# Fitting an antibody to Selenoprotein M

A lysine on a strand of Selenoprotein M, from Cimicoidea, reaches toward an antibody Fv and pairs with a heavy-chain glutamate. Around it lie acidic loops and a hydrophobic stretch of helix. Every structure and binding outcome here is computed, and none is measured.

Target sequence: MQAVFHLIALILLHAHASLQDEPDIEGVAFAEVQSCQGCQLRGLPEVKSFIFEDVPLYGENVVFKKVQGAPPELILYDGENKELKRIALREYTRRGCNELMELYGFKKREKSEL

Starting antibody: VH: EVQLVQSGAEVKKPGASVKVSCKASGYTSTFRWLYWVRQAPGQGLEWIGEIEAGSGRTNFNEKFKSRATLTVDTSTSTAYLELSSLRSEDTAVYYCARQQPKNYWGQGTLVTVSS VL: DIQMTQSPSSLSASVGDRVTITCKASQNIYSYLAWFQQKPGKAPKGLIRSATSLRSGVPSRFSGSGSGTDFTLTISSLQPEDFATYYCQQYGDLPLTFGQGTKVEIK

Predicted starting complex, target first:
Amino acid sequence: MQAVFHLIALILLHAHASLQDEPDIEGVAFAEVQSCQGCQLRGLPEVKSFIFEDVPLYGENVVFKKVQGAPPELILYDGENKELKRIALREYTRRGCNELMELYGFKKREKSEL
Amino acid sequence: EVQLVQSGAEVKKPGASVKVSCKASGYTSTFRWLYWVRQAPGQGLEWIGEIEAGSGRTNFNEKFKSRATLTVDTSTSTAYLELSSLRSEDTAVYYCARQQPKNYWGQGTLVTVSS
Amino acid sequence: DIQMTQSPSSLSASVGDRVTITCKASQNIYSYLAWFQQKPGKAPKGLIRSATSLRSGVPSRFSGSGSGTDFTLTISSLQPEDFATYYCQQYGDLPLTFGQGTKVEIK
């Protein structure tokens, strides 16, 4: 019990200064998914499904931006539009892409239908 | 609050060039993508192109690609559209816009091309 | 280029009416459609993105629906301040293209 508390306290203490670990969730406000429509998505059907079927469901803080010739990437911004992180999506599954979005605090809108 | 403030109205002769500025002011002056859209008198909206501030990458409507130049000066938070070889058909209100985090549009710049 | 066709080109309606504007894309744009409102002499204002997502600060009487090629903007109870021209815009493919506009007049 004490060791877990000290570890949690140490993690929280470093969260505001600088994180070396994956979850620098603090400050992430916006996400942009960049890709070409076709050329870099051949052979990546799960990433393509994420881009065209899932991304629109994430509300106004998540956008798709078509960029000619671009590989599929997830870019994370702070509330002042400063780029915080850029993640290549080529190696991700559709589920993996959505889990990555949730990790950084983005949630899909629920449909009001069944 | 962010405002996009554009340069004033211009009157140009055919064949000339025009350079319209768009300055972001306020707390979040950093662009991600800045869009340029025009509207001829009594007409609809036409997308000219867009620029990503950090990279300088652009997407253009092919109709304008040979005559339009988009730039961003990040030190002054100012974007520019330069349109060359002007024709009377280029008479329009030119808007800059930002879609993220919120939808912001400049007030528009009337460019009139006439002899 | 993806053509965006709006219907109707103009309409007249009374305060309180339900108004429906349609937008048809010449190719599949998935849900990558935005709606804009423009009042005379003013810059456009974004209403909806991703076909259905209401932008913050936009009254809840506005809603969007559709995916693929057929999209609808609905105003559930028209108000006097809703007199404007409405544009759809696709952003699923380059170049970005607008519909021709729908002028809404209030009787």

H: and L: mark the antibody's heavy and light chains, each numbered sequentially; unprefixed residues belong to the target. Each step is compared with the current lead, initially the starting antibody.

## Helix, loops and strands

Should L:p.Tyr30Thr with L:p.Arg49Phe be prioritized? L:Tyr30 rests against Phe52, while framework residue L:Arg49 touches Glu60 and hydrogen-bonds to the Gly59 and Val62 backbone.

No, predicted binding falls sharply. L:Thr30 still reaches Phe52, and L:Phe49 lies against Gly59 and Glu60 but cannot donate side-chain hydrogen bonds. Lost bonds or thinner cover over Phe52 may be responsible.

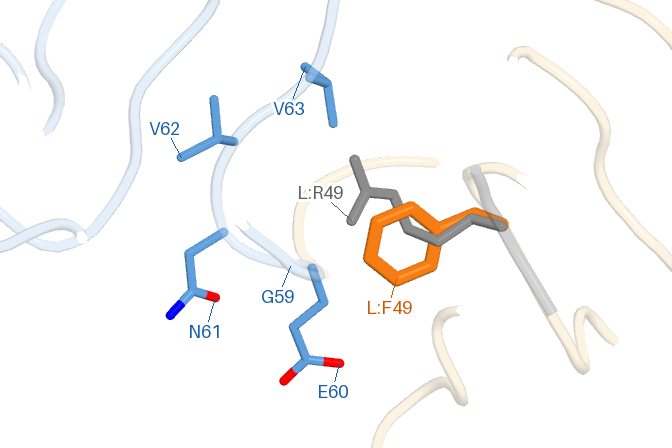
L:p.Arg49Phe beside Gly59, Glu60 and Val62, with the old side chain gray, the new one orange and target residues blue. Dashes in these pictures mark polar contacts in a single prediction; a bond that most other predictions lack is treated as absent in the text.

Would H:p.Trp33Tyr with L:p.Arg55Tyr disrupt binding? H:Trp33 hydrogen-bonds to Glu32 and covers Lys65 and Val67; L:Arg55 grazes Glu60.

Yes, severely, the prediction says. No reliable complex emerges, so contacts cannot explain the loss.

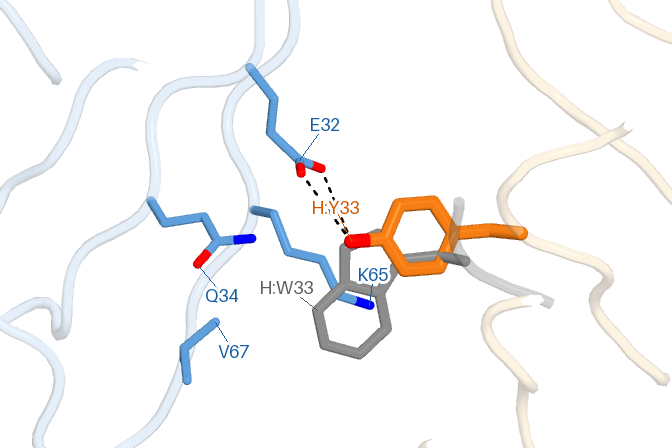
H:p.Trp33Tyr with Glu32, Lys65 and Val67.

What do H:p.Arg32Ser and L:p.Ser50Tyr do to the interaction? H:Arg32 forms a salt bridge with Glu32 and contacts Tyr77 and Asn81; L:Ser50 sits against Pro56.

They loosen the modelled interaction greatly, leaving its geometry uncertain. Serine cannot replace the salt bridge, and tyrosine may crowd Pro56.

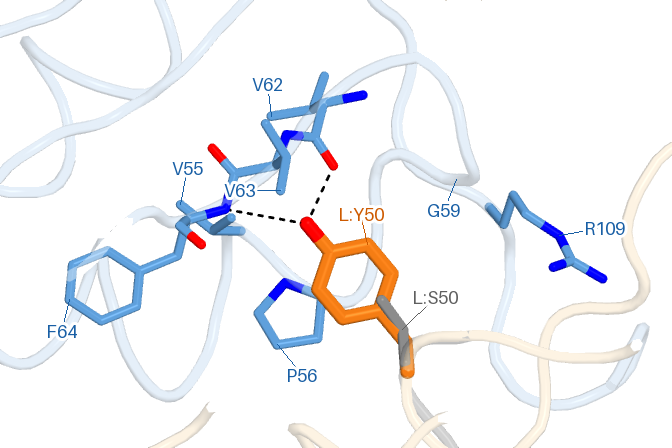
L:p.Ser50Tyr with Pro56, Gly59 and Val62.

Is binding increased, decreased or unchanged by H:p.Arg32Pro with L:p.Ser56Val? H:Arg32 pairs with Glu32, and the L:Ser56 backbone hydrogen-bonds to Glu60.

It is predicted to decrease. L:Val56 keeps the backbone bond, and H:Pro32 meets Phe30, Tyr77 and Asn81. The salt bridge disappears, however, as do L:Arg49's backbone bonds, and the new packing apparently does not compensate.

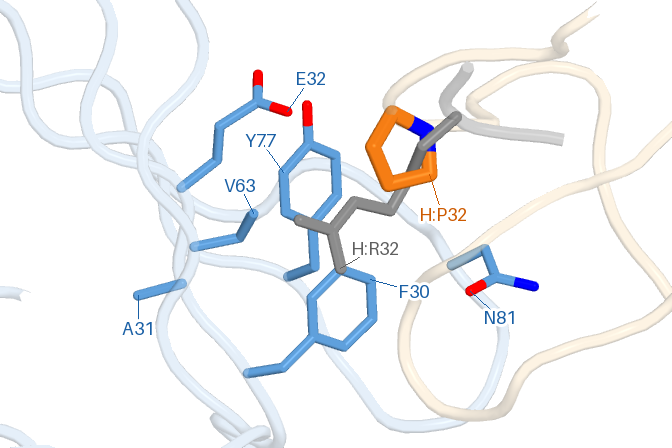
H:p.Arg32Pro with Phe30, Glu32, Tyr77 and Asn81.

Does L:p.Ser50Phe with L:p.Asp93Gly deserve priority? L:Ser50 touches Pro56; L:Asp93 contacts Gln37 and forms a salt bridge with Lys66.

No, expected binding drops steeply, with no dependable placement of the antibody. Added bulk at Pro56 and lost charge at Lys66 are both plausible causes.

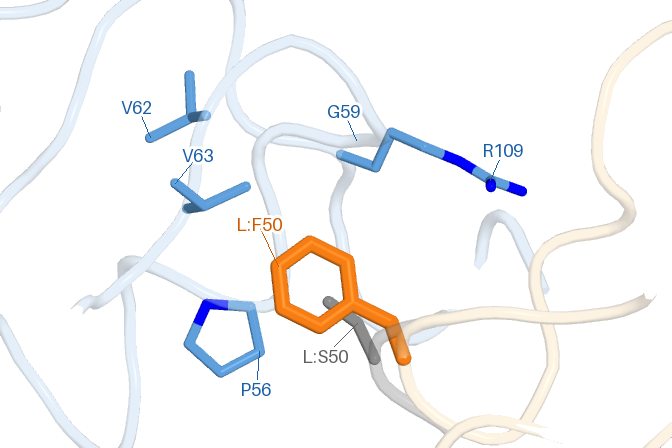
L:p.Ser50Phe with Pro56, Gly59 and Val62.

Would H:p.Asn59Tyr with L:p.Ser50Ile disturb binding? H:Asn59 hydrogen-bonds to the Lys66 backbone, and L:Ser50 adjoins Pro56.

Yes, computed binding suffers badly, and the arrangement is unresolved. Another larger residue at L:50 suggests limited room, though losing the asparagine's bond could also matter.

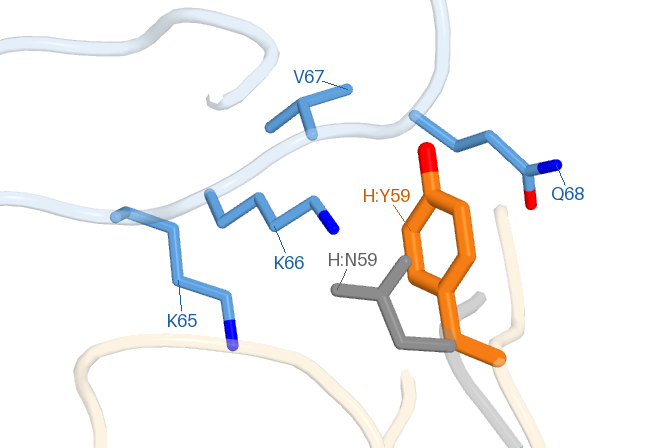
H:p.Asn59Tyr with Lys65, Lys66 and Val67.

How do H:p.Glu52Asn and L:p.Ser53Thr affect the interaction? H:Glu52 hydrogen-bonds to Gln34 near the like-charged Glu32; L:Ser53 brushes Glu60 and Arg109.

They loosen it drastically in the prediction. Removing a repulsive charge might seem helpful, but no trustworthy structure results, and the cause remains unclear.

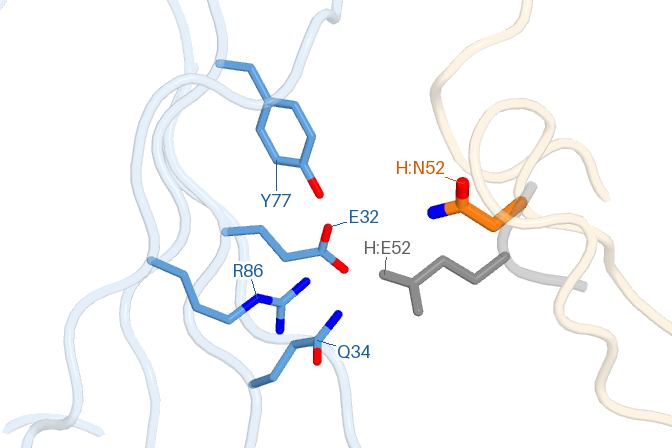
H:p.Glu52Asn with Glu32, Gln34 and Arg86.

## The strand from Val63 to Lys66

Do H:p.Gln100His and L:p.Leu94Asp raise binding, lower it or leave it unchanged? H:Gln100 contacts Val63, and L:Leu94 leans on Lys66.

Predicted binding is essentially unchanged. H:His100 stays against Val63 and L:Asp94 gains a salt bridge with Lys66. That gain is perhaps offset by H:Trp33 leaving Val67 and H:Glu52 releasing Gln34.

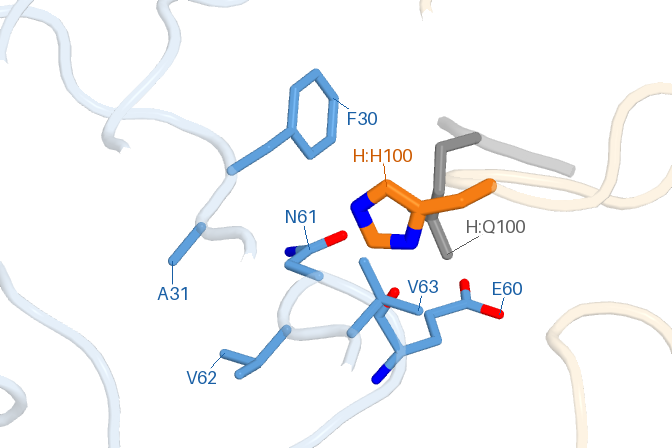
H:p.Gln100His with Phe30 and Val63.

Should L:p.Gly92Val with L:p.Leu94Asp be prioritized? L:Gly92 skims Gln37, Phe64 and Lys66, while L:Leu94 lies along Lys66.

Yes, predicted binding rises, and both mutations enter the current lead. L:Asp94 again pairs with Lys66, and L:Val92 adds a faint touch on Phe52. Since the aspartate brings no net gain in the previous step, valine may contribute, but neither is tested alone.

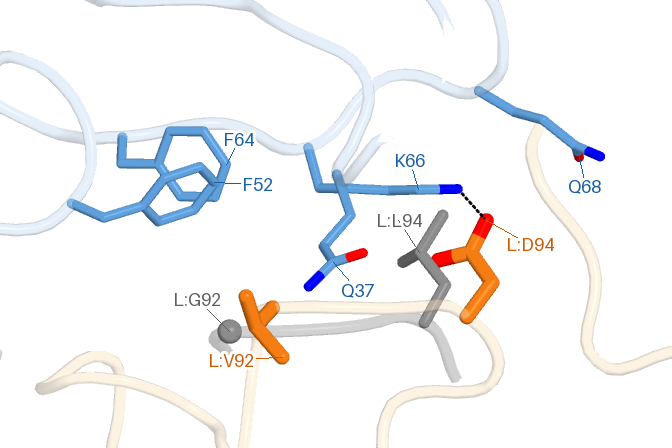
L:p.Gly92Val and L:p.Leu94Asp with Gln37, Phe52, Phe64 and Lys66.

## Around Glu32 and Val67

Would H:p.Trp33Arg with L:p.Ser53Asp disrupt binding? H:Trp33 covers Lys65 and Val67; L:Ser53 lightly meets Pro56 and Arg109.

No, modelled binding looks undisturbed, and the current lead stays. H:Arg33 pairs with Glu32, and L:Asp53 with Arg109. But H:Arg33 also approaches the positive Lys65, and L:Asp94 loses its bridge to Lys66, so the changes probably cancel.

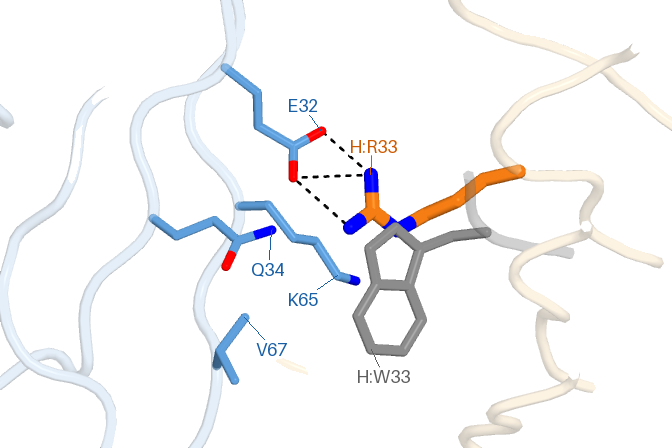
H:p.Trp33Arg with Glu32, Lys65 and Val67.

What do H:p.Arg32Tyr and H:p.Arg57Tyr do to the interaction? In the current lead, H:Arg32 rests on Tyr77, and H:Arg57 grazes Gln34 and Val67.

They are expected to loosen it. H:Tyr57 settles against Val67 and hydrogen-bonds to the Gln68 backbone, but H:Tyr32 leaves Tyr77 and only brushes Asn81. Losing that contact and a positive charge near acidic residues may explain the decline.

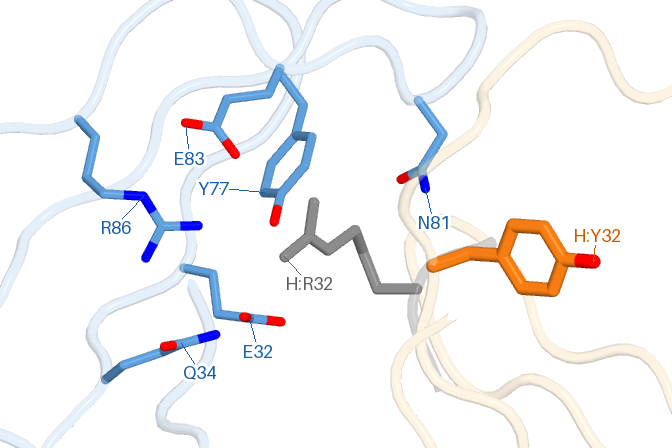
H:p.Arg32Tyr with Glu32, Tyr77, Asn81 and Glu83.

Is binding increased, decreased or unchanged by H:p.Thr28Gly, H:p.Arg57Tyr and H:p.Lys102Arg together? H:Thr28 and H:Lys102 make no lasting target contact; H:Arg57 skims Gln34 and Val67.

It increases in the prediction, and all three join the current lead. H:Gly28 edges toward Gly79 and Glu80, and H:Tyr57 contacts Val67. H:Arg102 touches Phe30, forms a salt bridge with Glu60 and hydrogen-bonds to Asn61. Its broad guanidinium group plausibly suits this polar loop, although the credit cannot be divided.

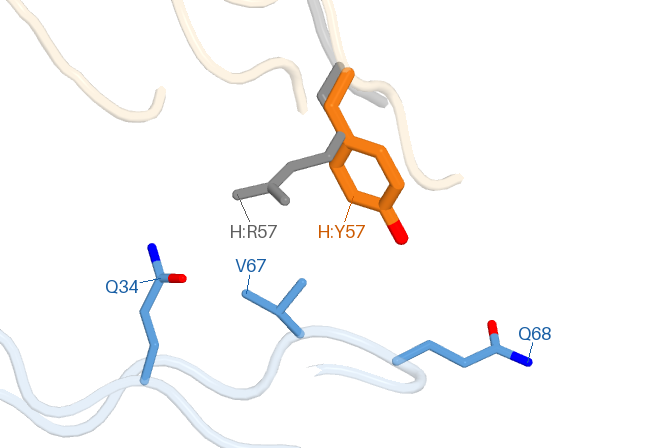
H:p.Arg57Tyr with Gln34, Val67 and Gln68.

## The helix and the Glu60 loop

Is H:p.Phe31Tyr with L:p.Ser50Tyr worth prioritizing? H:Phe31 just reaches Asn81, and L:Ser50 abuts Pro56.

No, computed binding falls sharply. H:Tyr31 remains peripheral, while L:Tyr50 keeps Pro56 and hydrogen-bonds to the Val62 backbone. Elsewhere, H:Arg32 loses a salt bridge with Glu83 and H:Gln100 a bond to Glu32. The larger side chain at L:50 may shift the whole fit.

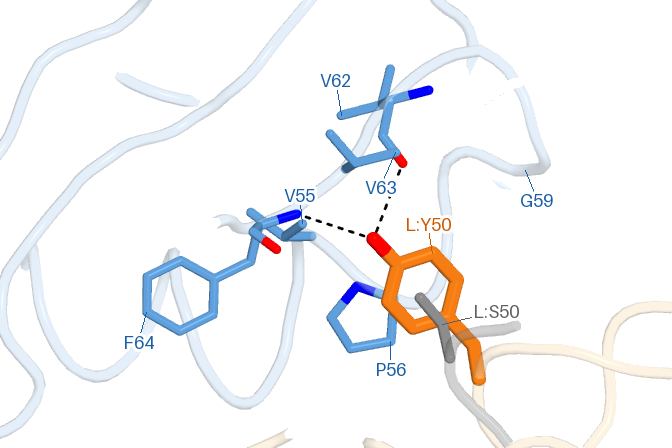
L:p.Ser50Tyr with Pro56, Val62 and Phe64.

Would L:p.Ser53Thr with L:p.Arg55Leu disrupt binding? L:Ser53 now touches Gly59 and hydrogen-bonds to the Glu60 backbone; L:Arg55 grazes Glu60.

No, they enhance predicted binding, and both are carried forward. L:Thr53 fits against Gly59 and Glu60 and hydrogen-bonds to Arg109, while L:Leu55 lies against Glu60. L:Ser56 gains a bond to Glu60, and H:Arg32 regains Glu32. A snugger fit around the loop probably helps. The earlier loss involving L:p.Ser53Thr may therefore reflect its partner, H:p.Glu52Asn, or the different background.

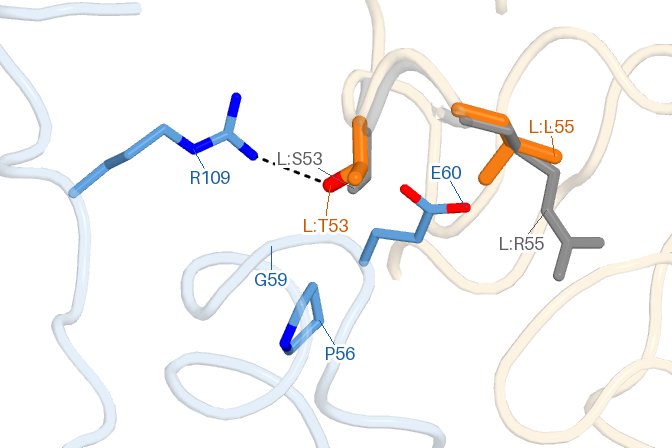
L:p.Ser53Thr and L:p.Arg55Leu with Gly59, Glu60 and Arg109.

What do L:p.Tyr32Phe and L:p.Thr52Lys do to the interaction? L:Tyr32 hydrogen-bonds to the Ile51 backbone and nestles among Phe52, Pro56 and Phe64; L:Thr52 hydrogen-bonds to Arg109.

Nothing notable; the modelled interaction holds, and the current lead stays. L:Phe32 contacts Ile51, Phe52, Pro56 and Phe64, while L:Lys52 only brushes Arg109 and Leu114. Both hydrogen bonds vanish, suggesting that the ring matters more than its hydroxyl.

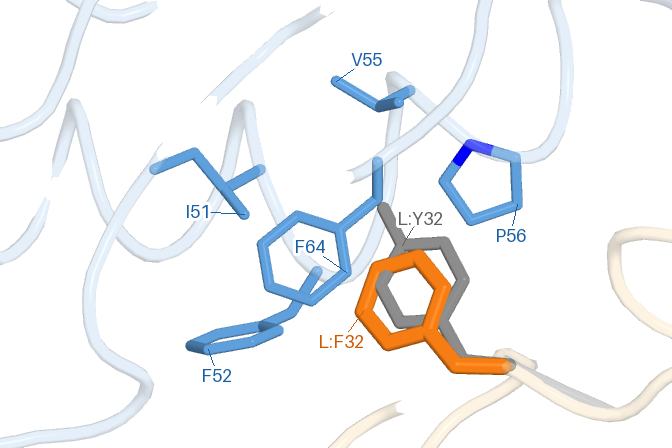
L:p.Tyr32Phe with Ile51, Phe52, Pro56 and Phe64.

## The whole interface

The best design carries H:p.Thr28Gly, H:p.Arg57Tyr, H:p.Lys102Arg, L:p.Ser53Thr, L:p.Arg55Leu, L:p.Gly92Val and L:p.Leu94Asp. It is predicted to bind far better than the start, with a confidently modelled interface.

Final antibody: VH: EVQLVQSGAEVKKPGASVKVSCKASGYGSTFRWLYWVRQAPGQGLEWIGEIEAGSGYTNFNEKFKSRATLTVDTSTSTAYLELSSLRSEDTAVYYCARQQPRNYWGQGTLVTVSS VL: DIQMTQSPSSLSASVGDRVTITCKASQNIYSYLAWFQQKPGKAPKGLIRSATTLLSGVPSRFSGSGSGTDFTLTISSLQPEDFATYYCQQYVDDPLTFGQGTKVEIK

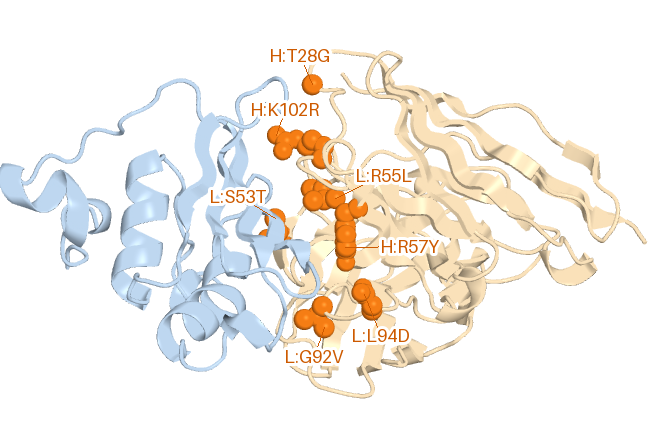
The final complex, with the target pale blue, the antibody pale orange and side chains that differ from the start as orange spheres.

The predictions favor aromatic rings at L:30 and L:32 over the Phe52 patch, and acids at H:50 and L:94 facing Lys65 and Lys66. On the heavy chain, they favor arginine at H:32 for Glu32 and Tyr77, with tryptophan at H:33 over Lys65 and Val67, though arginine there appears tolerable. The Glu60 loop suits a mix of charge and close packing: arginines at H:102 and L:49, threonine at L:53 and leucine at L:55.

They disfavor enlarging L:Ser50, replacing H:Arg32, or giving up the hydrogen-bond donor at L:49. Every mutation is tested alongside another, so these preferences remain inferences from combinations.